Minibinder design against an A-factor biosynthesis hotdog domain-containing protein

An arginine on one of the target's helices stands out at this site, offering a charged tip for salt bridges and a long aliphatic stem for packing. Leucines lie along the same helix, and beside it are strands and a lysine- and arginine-bearing loop. The target is an A-factor biosynthesis hotdog domain-containing protein from Actinomycetes, and the binder is a helical miniprotein of 94 residues. All structures and binding outcomes here are computed, not measured.

Target sequence: MLHESAGAAADRRRSSRSRPEGEGEGGDLRHVILVADRFAQFADGEQVLTVSECTALAAAGKAEPADGEWMLHLGQGIERSDLDALLDDGATKKGSGMRLAAPGLPLSRPVRPPVVHKHRAENVLLADFRNFSATHCAAGLRIHRDNEHLLDHHATRHVPGMLIVEAMRQICTAQFETSHRPGSPSEYAGIWHRIDISFDSFLFPLHAEVHSVITEFDEARKSSLRFRTTTSARQNGGVVARAEIEYSMVKQERIDLLEHRKAAGAVQSQLAGPQGL

Starting binder: SSEDDFFTEEEYALMEFLDNLDDIADVAYARLAENPDDEEAQLALFLIKKMKRYQYYGDIAATYYYWLLLAKNNPDMISPEVYRKIEEFLRKRL

The arginine is the target's R254. At the start, the binder's M15 and L18 lie against it, while D19 and D22 pair with its charge. Each variant is built on and compared with the reference, the best design up to that point.

1. The edits are M to L at position 15, L to Q at position 18 and K to L at position 52. Predicted affinity worsens greatly. In the reference, the binder's M15 and L18 cover the target's R254, M15 also reaches L258, and K52 forms a salt bridge with the target's E253. The variant has no reliably placed complex. Disturbed packing and the missing charge are both plausible causes, but cannot be separated.

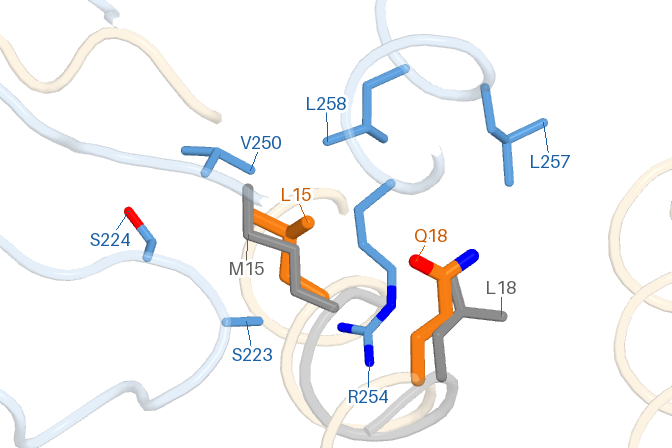
M to L at position 15 and L to Q at position 18 are shown near R254, L257 and L258, with old side chains gray, new ones orange and target residues blue. Throughout, dashed lines are the polar contacts of just the one model drawn; the discussion ignores those that don't recur across predictions.

2. If we introduce L to Y at position 18 alone, the prediction is looser binding. The leucine on the binder's second helix touches the target's R254; the tyrosine keeps that contact and extends to L257. The binder's K52 also moves away from the like charge of R254. These changes look harmless, so the contacts do not explain the loss.

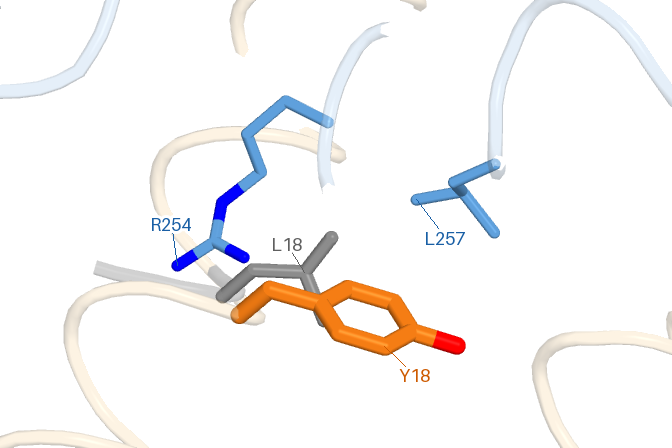
L to Y at position 18 is shown with the target's R254 and L257.

3. Calculations indicate that F to L at position 7 strongly disfavors complex formation. From the loop after the binder's first helix, F7 rests on the target's I191, V250 and L258, a hydrophobic patch where strands meet helix. With leucine, the model finds no dependable binding arrangement. Since this is the only edit, the inference is that the site needs the size or flat face of a ring.

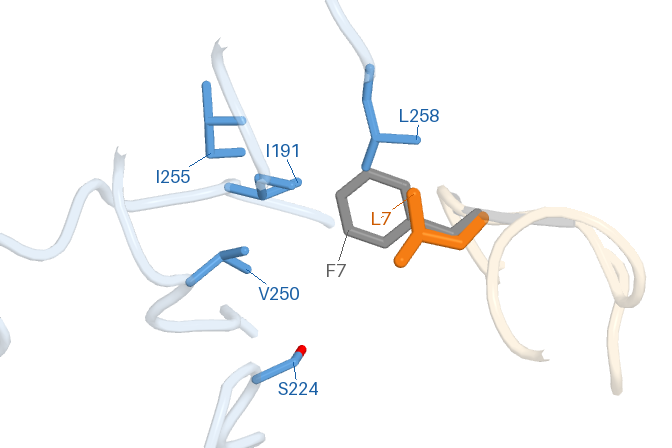
F to L at position 7 is shown with the target's I191, V250, I255 and L258.

4. With E to D at position 11, Q to F at position 55 and Y to F at position 56, the variant's predicted affinity increases greatly. The binder's D11 keeps the contact with the target's L258 and the salt bridge to K262, and F56 lies on D256, L257 and H260 as the tyrosine did. Position 55, on the third helix, trades a side-chain hydrogen bond to the target's R261 for packing on L257, while keeping its backbone bond to R261. Covering that leucine may help, though no edit is isolated. All three carry forward in the new reference.

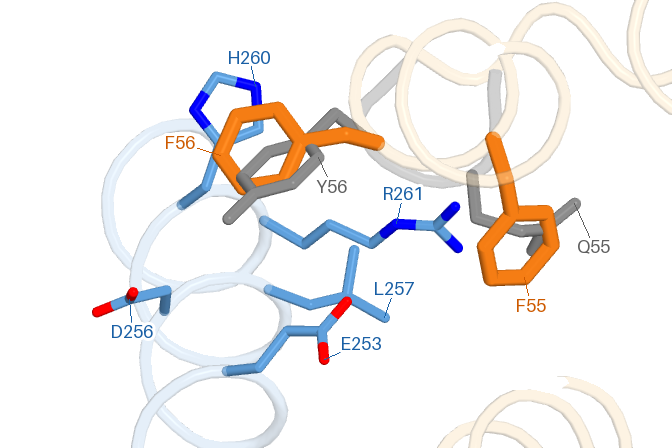
Q to F at position 55 and Y to F at position 56 are shown with the target's D256, L257, H260 and R261.

5. The combination of D to R at position 5, F to M at position 6 and F to Y at position 56 appears detrimental to predicted binding. The binder's D5 pairs with the target's R226, whereas R5 finds no lasting partner and the neighboring D4 takes over the salt bridge. M6 still touches the target's I191 and H193, and Y56 keeps the partners of F56. Placing a positive charge near R226 could be costly, as could losing the ring at 6 or restoring the hydroxyl at 56.

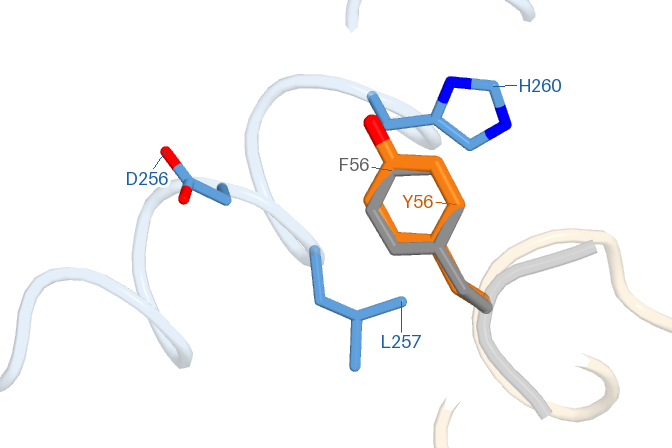
F to Y at position 56 is shown with the target's D256, L257 and H260.

6. The edits are Y to H at position 12, L to Y at position 14 and F to L at position 56. Modelled affinity worsens sharply. The binder's Y12 lies against the target's R221, which H12 only grazes. Position 14 shifts from the target's L257 to L258 and R261, and L56 keeps L257 and H260 but loses D256. The binder's D11 gains a salt bridge to R261, while F55 loses its backbone bond there. Smaller side chains at 12 and 56 probably leave the interface less well filled.

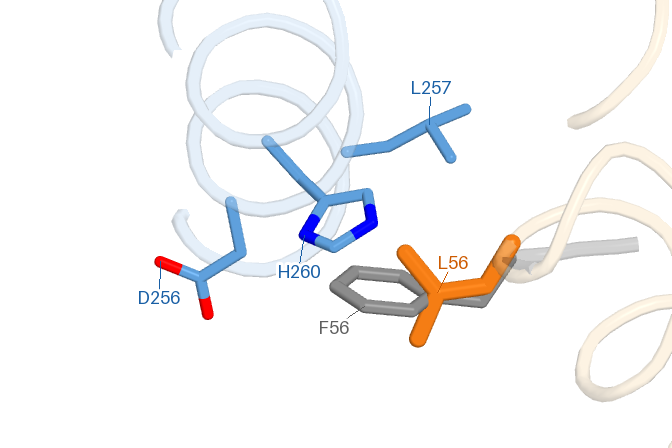
F to L at position 56 is shown with the target's D256, L257 and H260.

7. If we introduce F to L at position 7, Y to I at position 12 and D to S at position 19, we expect much looser binding. No trustworthy complex emerges. The edits remove the binder's rings from the hydrophobic patch and from the target's R221, along with the acid that bonds to S223 and R254. The position 7 edit is damaging by itself in variant 3, so this result says little about the other two.

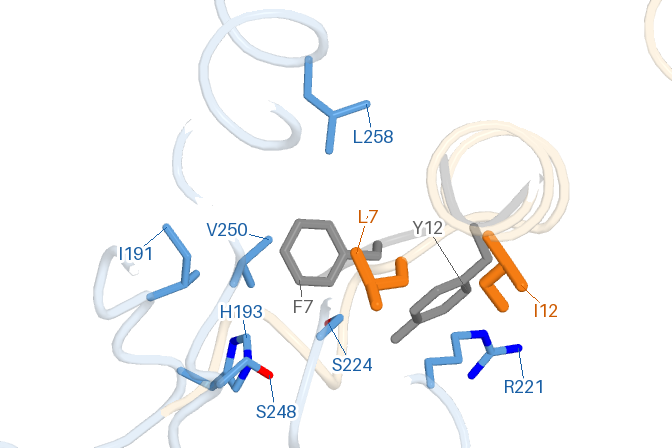
F to L at position 7 and Y to I at position 12 are shown near the target's I191, R221, V250 and L258, with the variant laid onto the reference's pose.

8. Calculations indicate that L to F at position 18, D to I at position 23 and F to N at position 56 together strongly disfavor the complex. The binder's F18 adds contact with the target's L257 and a backbone hydrogen bond to R254. However, I23 cannot keep the aspartate's salt bridge to the target's K222, and N56 merely brushes L257 where the ring spanned D256, L257 and H260. These losses likely outweigh anything gained at 18.

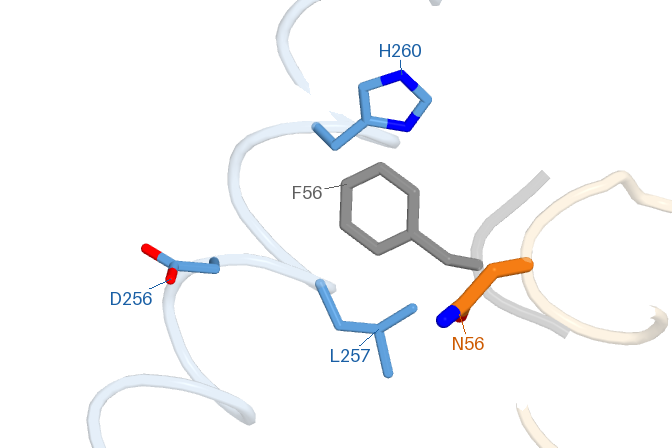
F to N at position 56 is shown with the target's D256, L257 and H260.

9. With L to Y at position 18 on the current reference, the variant's predicted affinity increases. Where leucine touches only the target's R254, tyrosine now spans E253, R254 and L257. The binder's E10 also gains a salt bridge to the target's R261, while L14 leaves L257. The same edit loses in variant 2, so its value seems to depend on the background, perhaps on F55 and F56 sharing L257 with it. Y18 carries forward.

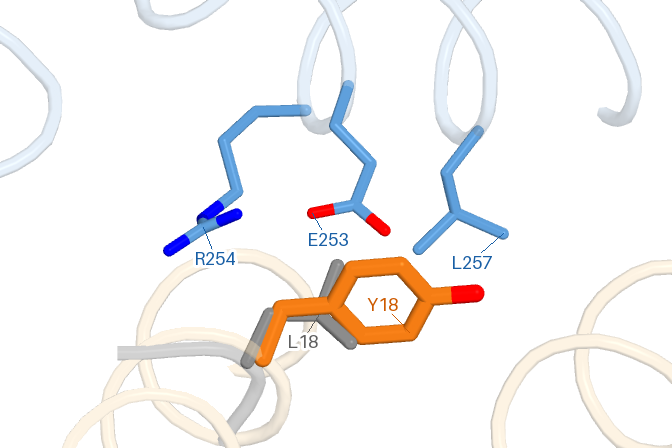
L to Y at position 18 is shown with the target's E253, R254 and L257.

10. The set of M to E at position 15, Y to S at position 18 and D to Q at position 23 appears highly detrimental to predicted binding. The model cannot place the binder with confidence. In the reference, M15 and Y18 cover the target's R254 and nearby leucines, and D23 pairs with the target's K222. Glutamate might seem a natural partner for R254, but the result suggests that it cannot make up for the combined loss of packing and the K222 salt bridge.

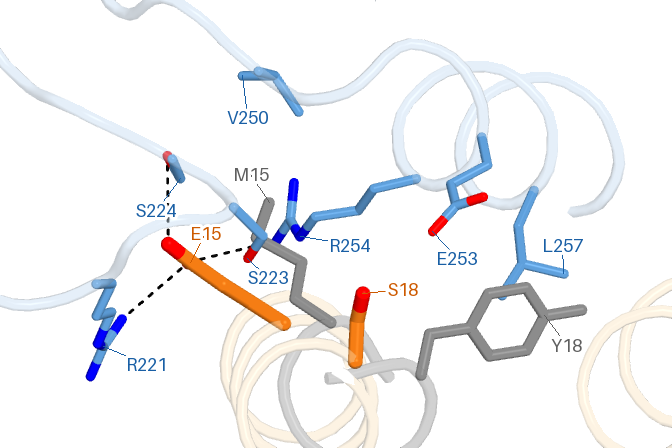
M to E at position 15 and Y to S at position 18 are shown with the target's V250, E253, R254 and L257.

11. The edits are D to V at position 22, D to I at position 23 and K to E at position 52. Computed affinity worsens greatly, and no convincing complex is found. In the reference, the binder's D22, D23 and K52 pair with the target's R254, K222 and E253, respectively. The edits remove both acids and reverse the charge that faces E253. Charge matching here probably matters as a whole, though each pair's share is unknown.

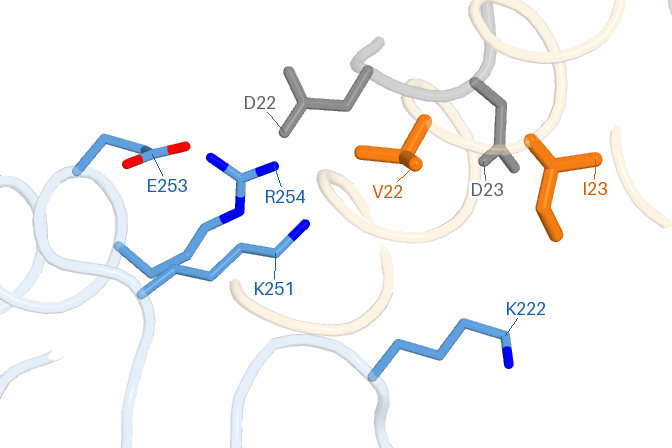
D to V at position 22 and D to I at position 23 are shown with the target's K222, K251, E253 and R254.

12. If we introduce D to E at position 5, F to Y at position 7 and D to N at position 11, the model predicts looser binding. The binder's Y7 leaves the hydrophobic patch, hydrogen bonding to the target's S224 and S248 and leaning on R226. N11 still touches the target's L258 but loses the K262 salt bridge. E5 has no stable contact, and the binder's E3 pairs with R226 instead. The new polar contacts apparently do not repay what is lost.

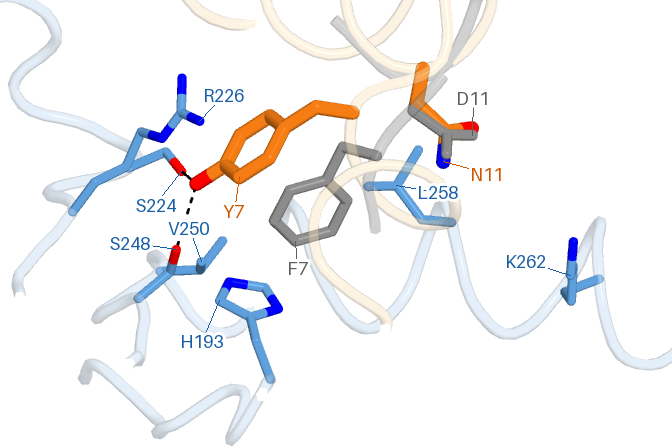
F to Y at position 7 and D to N at position 11 are shown with the target's S224, R226, S248, L258 and K262.

13. Calculations indicate that G to N at position 58 is about neutral toward complex formation. The glycine, in a binder loop, makes no lasting contact, while asparagine rests against the target's R261. The binder's F55 gains contact with that arginine as E10 and L14 lose theirs, so R261 may simply be exchanging partners. The reference is unchanged.

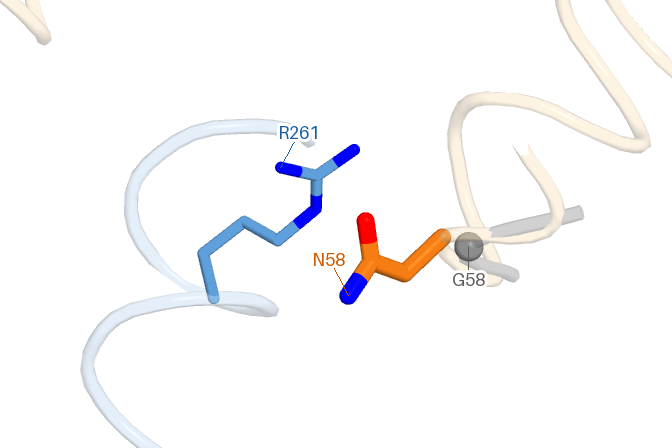
G to N at position 58 is shown with the target's R261.

14. With Y to W at position 12, D to S at position 19 and G to N at position 58, the variant's predicted affinity increases. The binder's Y12 touches only the target's R221, whereas W12 spreads across A220, R221, S223 and S224. S19 gives up the aspartate's bonds to S223 and R254 and hydrogen bonds to the backbone of the target's K222. N58 again meets R261. The binder's S2 and E3 settle on the target's H193, while F7 leaves I191 and V250. Since N58 alone is neutral, the gain plausibly comes from the broader ring, the serine or the combination. All three are kept.

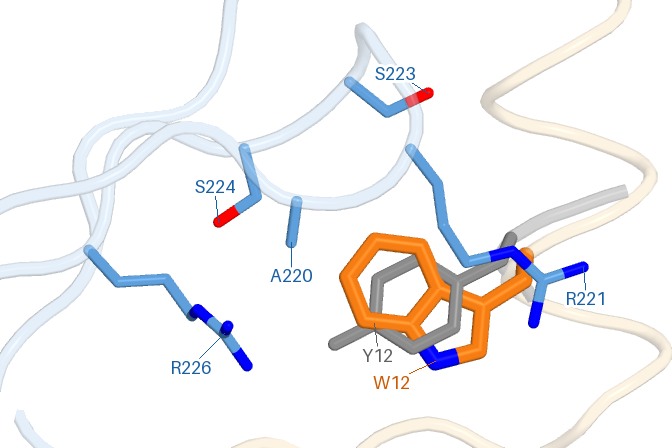
Y to W at position 12 is shown with the target's A220, R221, S223, S224 and R226.

Variant 14 is the best design overall, with a confidently modelled interface and far better predicted binding than the start. It carries D11, W12, Y18, S19, F55, F56 and N58.

Final binder: SSEDDFFTEEDWALMEFYSNLDDIADVAYARLAENPDDEEAQLALFLIKKMKRYFFYNDIAATYYYWLLLAKNNPDMISPEVYRKIEEFLRKRL

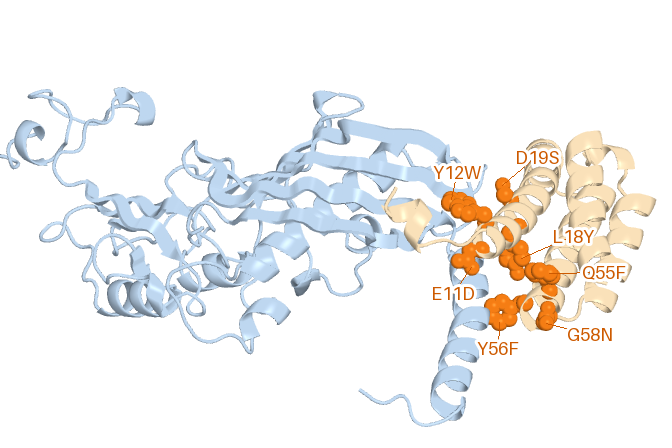
The final complex is shown with the target pale blue, the binder pale orange and side chains that differ from the start as orange spheres.

The predictions favor broad side chains along the target's helix. Phenylalanine at binder position 7, which finally rests on the target's I255 and L258, has the most direct support. The best design also puts M15 and Y18 over the target's R254, and F55 and F56 around L257, with tyrosine at 18 helping only after the edits at 11, 55 and 56. Near the target's R221, the favored design has tryptophan at 12 and serine at 19.

Around this packing, the predictions favor matched charges: binder acids near the N-terminus for the target's R226, at 11 for K262, at 22 for K251 and R254, and at 23 for K222, plus lysine at 52 for E253. They disfavor leucine at 7 and, on evidence from combined edits, smaller side chains at 12 and 56, small or amide side chains at 18, and stripping away these salt bridges.